The target, a DUF2115 domain-containing protein from Methanohalophilus (possibly one domain of it): MSKSEDEGLYGAADNETLLKGLKHQASRFSMFDIIKIRAYMIDNVKHLPEKYQKTYSVDLFEYLYRTLHEIKDAEISDSKVSLDRDKLKETNACIDKLAANAKHDEVMFTNFLRTVALYLIFIGNKPIHPRGMQFPGGLKIIFRDNGYYCPAKEKQSEIEMALCKFCICKDLNEIE

The starting design, a minibinder of 71 residues: NEEDEELDDEEIEELEEEVIKIAAKVYSKEITDLIGEILVLIYKNRENPSSAIRRELRRKKNELKRLVRRN

A model of the two together, with the target as the first chain:
Amino acid sequence: MSKSEDEGLYGAADNETLLKGLKHQASRFSMFDIIKIRAYMIDNVKHLPEKYQKTYSVDLFEYLYRTLHEIKDAEISDSKVSLDRDKLKETNACIDKLAANAKHDEVMFTNFLRTVALYLIFIGNKPIHPRGMQFPGGLKIIFRDNGYYCPAKEKQSEIEMALCKFCICKDLNEIE
Amino acid sequence: NEEDEELDDEEIEELEEEVIKIAAKVYSKEITDLIGEILVLIYKNRENPSSAIRRELRRKKNELKRLVRRN
Repeated sequence: MSKSEDEGLYGAADNETLLKGLKHQASRFSMFDIIKIRAYMIDNVKHLPEKYQKTYSVDLFEYLYRTLHEIKDAEISDSKVSLDRDKLKETNACIDKLAANAKHDEVMFTNFLRTVALYLIFIGNKPIHPRGMQFPGGLKIIFRDNGYYCPAKEKQSEIEMALCKFCICKDLNEIE
Repeated sequence: NEEDEELDDEEIEELEEEVIKIAAKVYSKEITDLIGEILVLIYKNRENPSSAIRRELRRKKNELKRLVRRN
């Protein structure tokens, strides 16, 4: 990764610098890459009960792919906003753990995930998962009192590869 | 030893729900392949209950915990 790209994704001090790096990364995905990413996501859920397969693959992919396009069109409309650089470093370290264990086919997906997840967390302030995603017990992400709540939120680092601790969603059990 | 103990029916139901939640949060092929193995064993055990399968489920549950907590 070039020095400029490092500053854009790993060490950006403000949202404008991060967004510039994310736009650069977003522009590097070909349609062929996007087809492979979609196929990878579908393959990852092929063993789940049928009722989860669509929402965990096709619907999730559509949400993340729409986010990729949002990145390309995004503008910083206000003055620059400083980023929490420790949070950015920790988020990237979490994604790097995925990359360190990745096989050849997983590298393209990991780059896609980094691009869209960093946008959602630091720029867009949106959940990493779509609100229509179904969880066990018929539960979904809900929006209440100007906040998002996720039934699968992980507050602790028990799942080292999960981005839940950086997501804007709170734990669904915290509503009360 | 405790790793060779059978999962009981309640533990198996909890494991099924847990692996689905993990699949929503983790995209590693290694982990999703293990989840698939667990689900296949759960369904086999429901069709034909087996002590051997219940012990294997305990081992795979422990393996899954180690993989998702890898430092």

The site combined helices and loops of the target. The binder's first helix lay against target L48, P49, Y52, Y56 and P136, and Y27, in the loop that followed, reached target L60, F109 and L113. The second helix met a polar patch at target D43, N44 and E106, while the third rested on the target loop around I159. All structures and binding outcomes described here were inferred by computation, and none was measured.

## Variant 1: I20E

I20E, in the first helix, made a far poorer predicted binder than the starting design. The isoleucine had sat among target P49, Y52, Y56 and P136, and with glutamate the binder could not be placed reliably. Burying a charge among these rings was probably too costly.

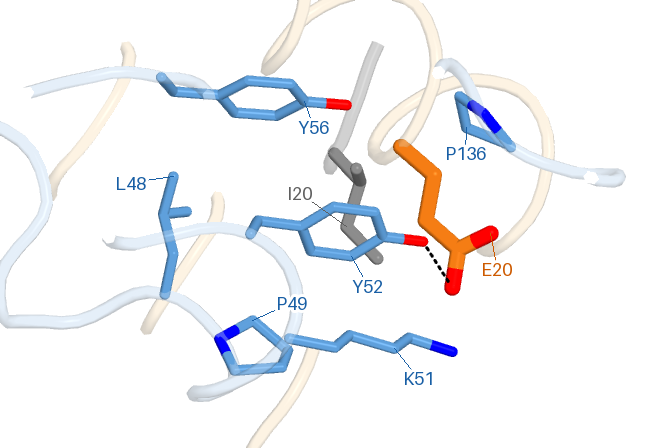
I20E beside target P49, Y52, Y56 and P136, with the old side chain gray, the new one orange and target residues blue. These views use one predicted model apiece and draw its polar contacts as dashes; only those that persist from model to model count as bonds in the text.

## Variant 2: K29N

With K29N in the second helix, the variant was a much poorer predicted binder than the start. Lysine had formed a salt bridge with target D43 and a backbone hydrogen bond with target E106. The variant had no dependable modelled position, but a short, neutral asparagine would be expected to forfeit the charge pairing.

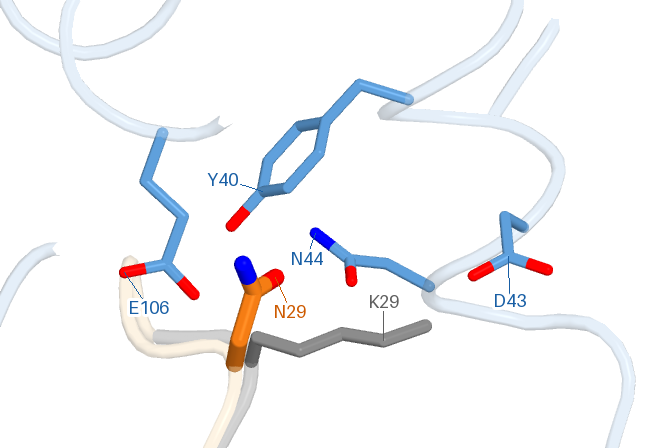
K29N, laid onto the earlier design's pose, near target Y40, D43, N44 and E106.

## Variant 3: K21W/Y43D

K21W/Y43D gave a far better predicted binder, which became the best design so far. In the first helix, K21 had touched only target P136, whereas tryptophan spread across F135, P136, L139, P151, A152 and K155. In the second helix, binder Y43 had grazed target P49, and its replacement made no lasting contact. Binder E18 and I22 also gained contact with target Q156, and I20 a backbone hydrogen bond to target Y56. Burial of the broad indole ring was the likeliest source of the gain, although the two substitutions were not separated.

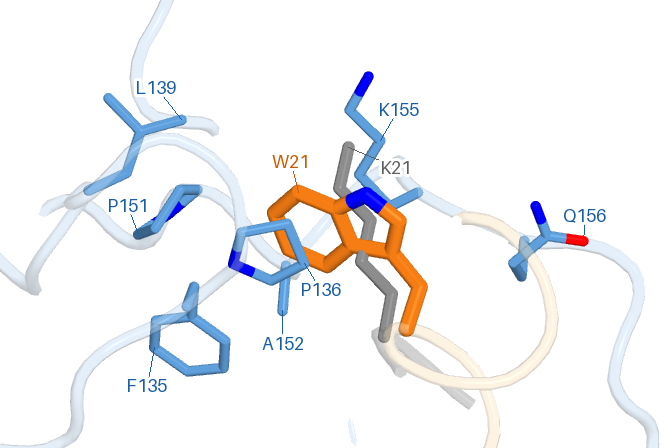
K21W among target F135, P136, L139, P151, A152 and K155.

## Variant 4: I20Y

Adding I20Y to K21W/Y43D produced a comparable predicted binder, and the substitution was not kept. Tyrosine retained target P49 and Y52 and the backbone hydrogen bond to Y56, but exchanged packing against Y56 and P136 for L48. Set beside I20E, this suggested that a largely nonpolar side chain mattered more here than its exact shape.

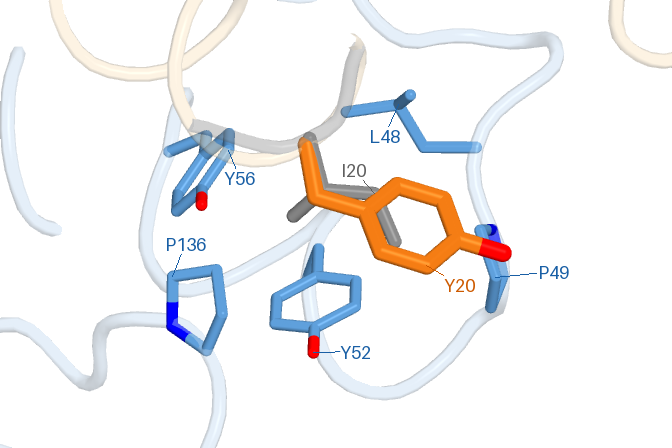
I20Y with target L48, P49, Y52, Y56 and P136.

## Variant 5: L39V/R69I

The L39V/R69I variant was a poorer predicted binder than K21W/Y43D. In the second helix, L39 had rested on target L48, while the shorter valine only brushed H47. In the third, R69 had formed a salt bridge with target E158, which isoleucine could touch but not pair with. Either loss could have been responsible.

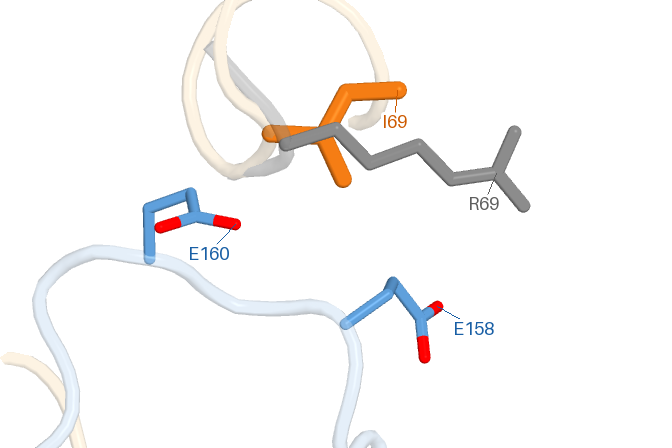
R69I near target E158 and E160.

## Variant 6: K25A

K25A, at the end of the first helix, yielded a better predicted binder, making K21W/K25A/Y43D the best design so far. Lysine had hydrogen-bonded to the backbone of target A152 and K155 and lain against A162 and C164. Alanine touched only target Q156, to which binder W21 gained a backbone hydrogen bond. Binder E18 and I22 lost contact with that glutamine, and Y27 lost its hydrogen bond to target H129. The contacts alone did not explain the gain; perhaps the long, charged lysine had cost more to bury than its bonds repaid.

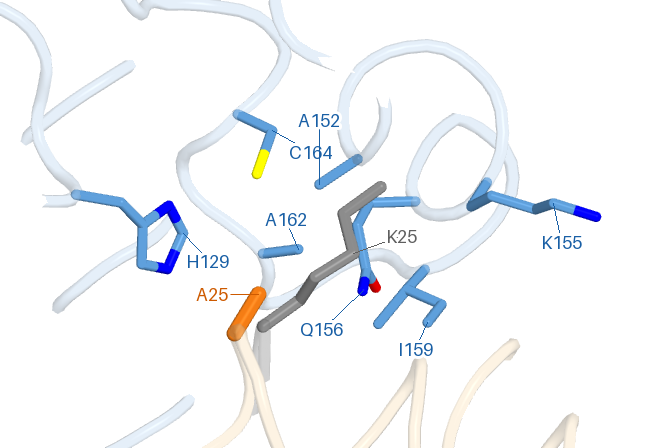
K25A with target A152, K155, Q156, A162 and C164.

## Variant 7: K29R/N71R

K29R/N71R was neither a better nor a poorer predicted binder than the best design so far, which stayed in place. Arginine at 29 preserved the salt bridge to target D43 and the contacts with E106, and also reached Y40. At the binder's C-terminus, R71 settled against target E160, which asparagine had only skimmed. Either positive residue seemed adequate at 29.

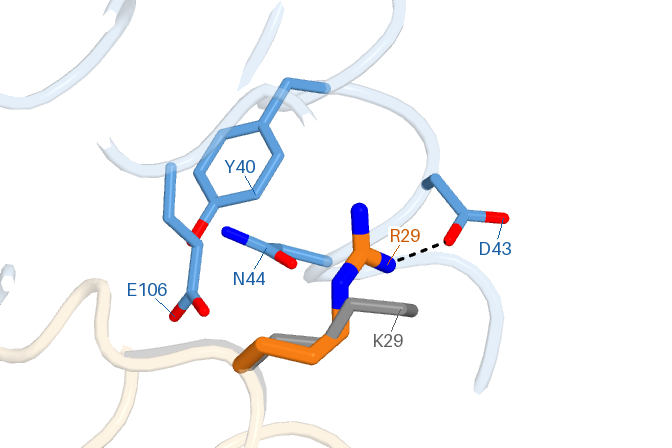
K29R beside target Y40, D43, N44 and E106.

## Variant 8: K29R/V40I

K29R/V40I made a similar predicted binder to the best design so far and was not carried forward. R29 now paired with both target D43 and D105 and hydrogen-bonded to N44. In the second helix, I40 packed against target H47, which valine had scarcely reached. These added contacts brought no evident benefit.

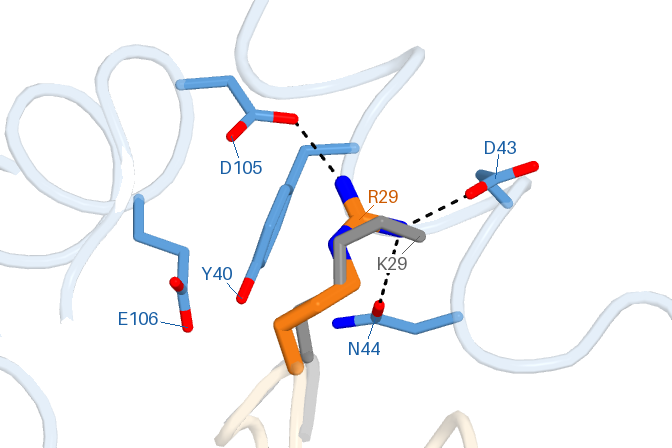
K29R with target Y40, D43, N44, D105 and E106.

## Variant 9: I20Y/V26F

Combining I20Y/V26F resulted in a poorer predicted binder. Y20 again exchanged packing on target Y56 and P136 for L48. In the binder's loop, V26 had lain on target I159 and M161, but phenylalanine instead met L60, L64, F109 and L113. Since I20Y had been neutral earlier, suspicion fell on V26F.

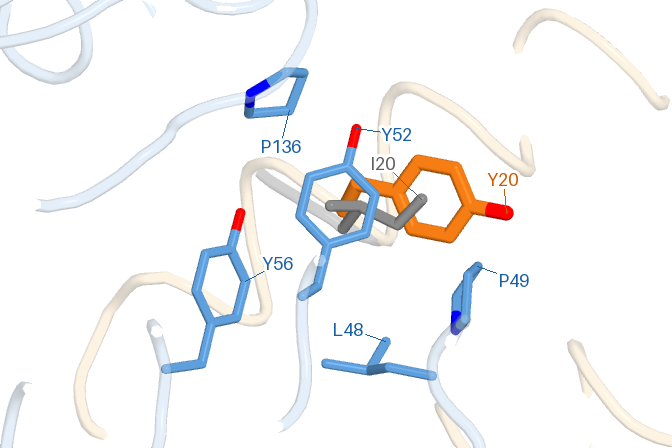
I20Y among target L48, P49, Y52, Y56 and P136.

## Variant 10: V26F

V26F alone gave a poorer predicted binder than the best design so far. The ring abandoned target I159 and M161 for L60, L64, F109, L113 and I128, much of it surface already used by binder Y27. That tyrosine lost its backbone hydrogen bonds to target Y40 and N44. Although chemically suited to the hydrophobic patch, phenylalanine probably crowded its neighbour and shifted the loop.

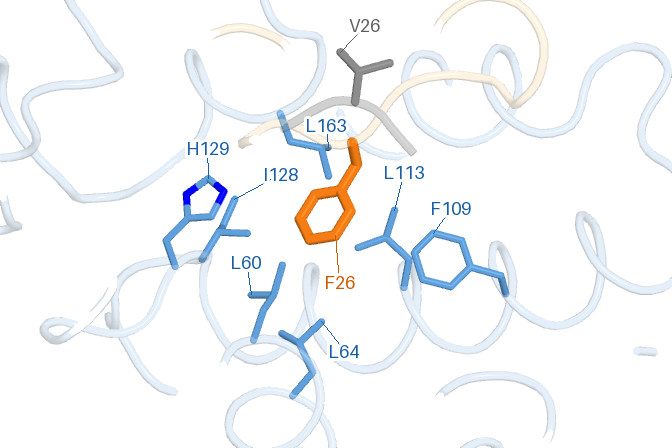
V26F with target L60, L64, F109, L113 and I128.

## Variant 11: V68L/N71R

With V68L/N71R, predicted binding was essentially unchanged, and neither substitution was kept. In the third helix, leucine maintained valine's packing on target I159 but lost the main-chain hydrogen bond with E160. Binder R71 formed a salt bridge with that same glutamate, so a loss and a gain may have cancelled.

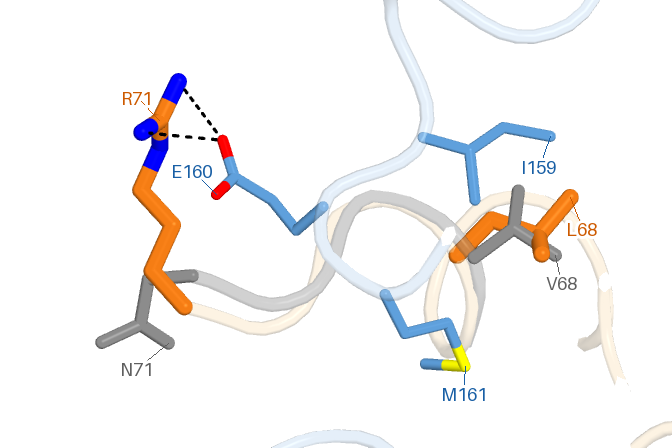
V68L/N71R beside target I159, E160 and M161.

## Variant 12: A23S/V68L

A23S/V68L was about as good a predicted binder as the best design so far and did not replace it. In the first helix, serine fitted against target L48 and Y56 as alanine had. L68 again lacked the main-chain bond to target E160, this time without R71, suggesting that the bond contributed little.

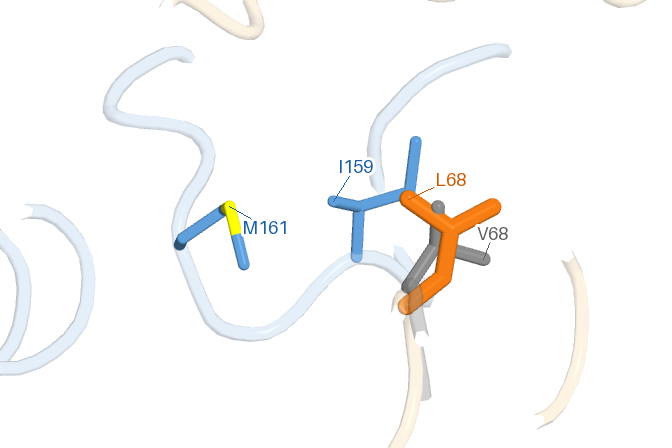
V68L near target I159 and M161.

## Variant 13: W21M/N71L

W21M/N71L produced a far poorer predicted binder. Methionine kept target P136, A152 and K155 but lost F135, L139 and P151, while the terminal leucine lay on target M161. Binder A24 also lost target F135, and binder Y27 and K29 lost backbone hydrogen bonds to target N44 and E106, respectively. Together with variant 3, this pointed to a need for the wide aromatic face at 21, though an effect of N71L could not be excluded.

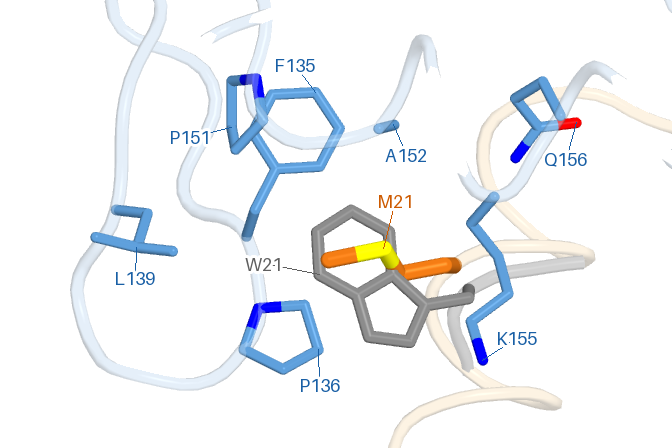
W21M among target F135, P136, L139, P151, A152 and K155.

## Variant 14: A24V/L39V

The A24V/L39V pair made a poorer predicted binder. In the first helix, V24 retained alanine's contacts with target Y56 and F135 and added packing on H129, while binder I20 lost its backbone hydrogen bond to Y56. V39 again fell short of target L48. Both variants carrying L39V had fared worse, which implicated it without ruling out crowding at 24.

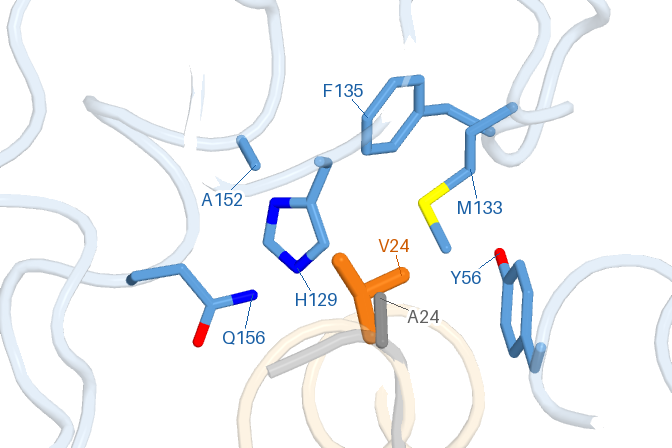
A24V with target Y56, H129, M133 and F135.

## Variant 15: K29N/N71Y

K29N/N71Y was a poorer predicted binder than the best design so far. N29 stayed against target E106 and hydrogen-bonded to Y40, but the salt bridge to target D43 was gone. Y71 engaged target K97, N101, E160 and M161, where asparagine had made only glancing contact. As asparagine at 29 had also been harmful alone and arginine had been tolerated, the missing positive charge was the probable cause.

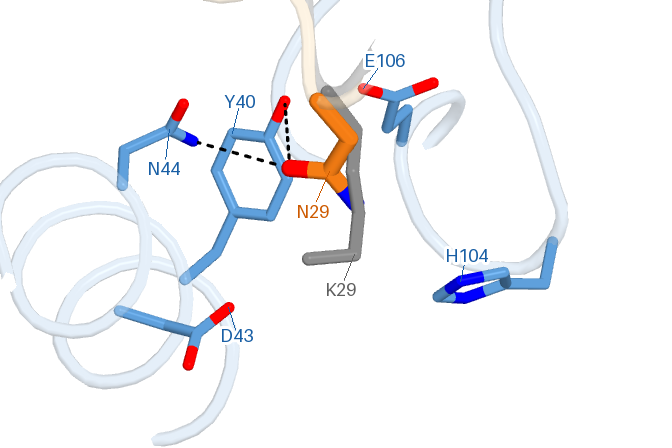
K29N beside target Y40, D43, N44 and E106.

## Variant 16: I31L

I31L, in the second helix, led to a poorer predicted binder. Isoleucine had packed against target M161, which leucine hardly reached, and binder Y27 lost its backbone hydrogen bond to target N44. Because the two side chains are alike in size and hydrophobicity, the position of the branch probably determined the fit.

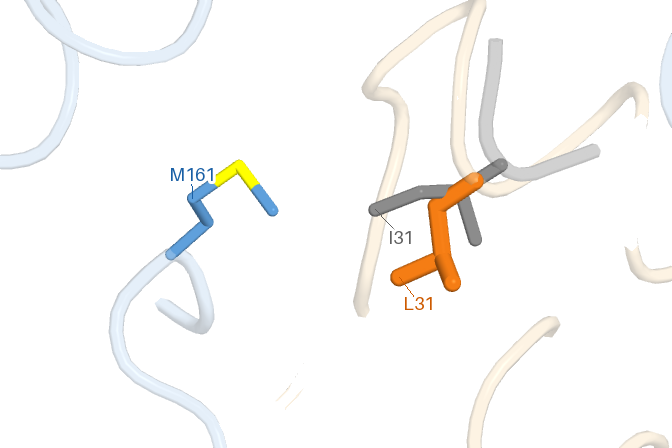
I31L next to target M161.

## The resulting design and the target's preferences

The best design overall was variant 6, carrying K21W/K25A/Y43D, a far better predicted binder than the start, with a confidently modelled interface.

Its sequence: NEEDEELDDEEIEELEEEVIWIAAAVYSKEITDLIGEILVLIDKNRENPSSAIRRELRRKKNELKRLVRRN

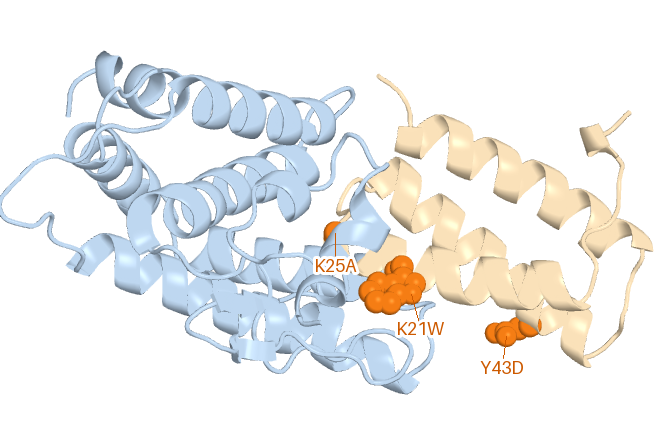
The whole final complex, with the target pale blue, the binder pale orange and the side chains that differ from the start as orange spheres.

The predictions favored a first helix with tryptophan at 21 against the target loops around F135 and P151, a largely nonpolar residue at 20 beside target P49 and Y52, and a small alanine at 25. Beyond it, they favored the β-branched V26 and I31 against target M161, lysine or arginine at 29 opposite target D43, and probably leucine at 39 to reach target L48. Binder Y27, on the target's L60, F109 and L113 patch, and T32, on target N44, also carried the interface, although neither was varied.

The substitutions tried at binder positions 23, 40 and 68, and arginine at 71, were tolerated without predicted gain. The changes to avoid were a negative charge at 20, loss of the positive charge at 29, a bulky ring at 26 and altered branching at 31. On the less direct evidence of paired substitutions, the predictions also disfavored smaller side chains at 21 and 39.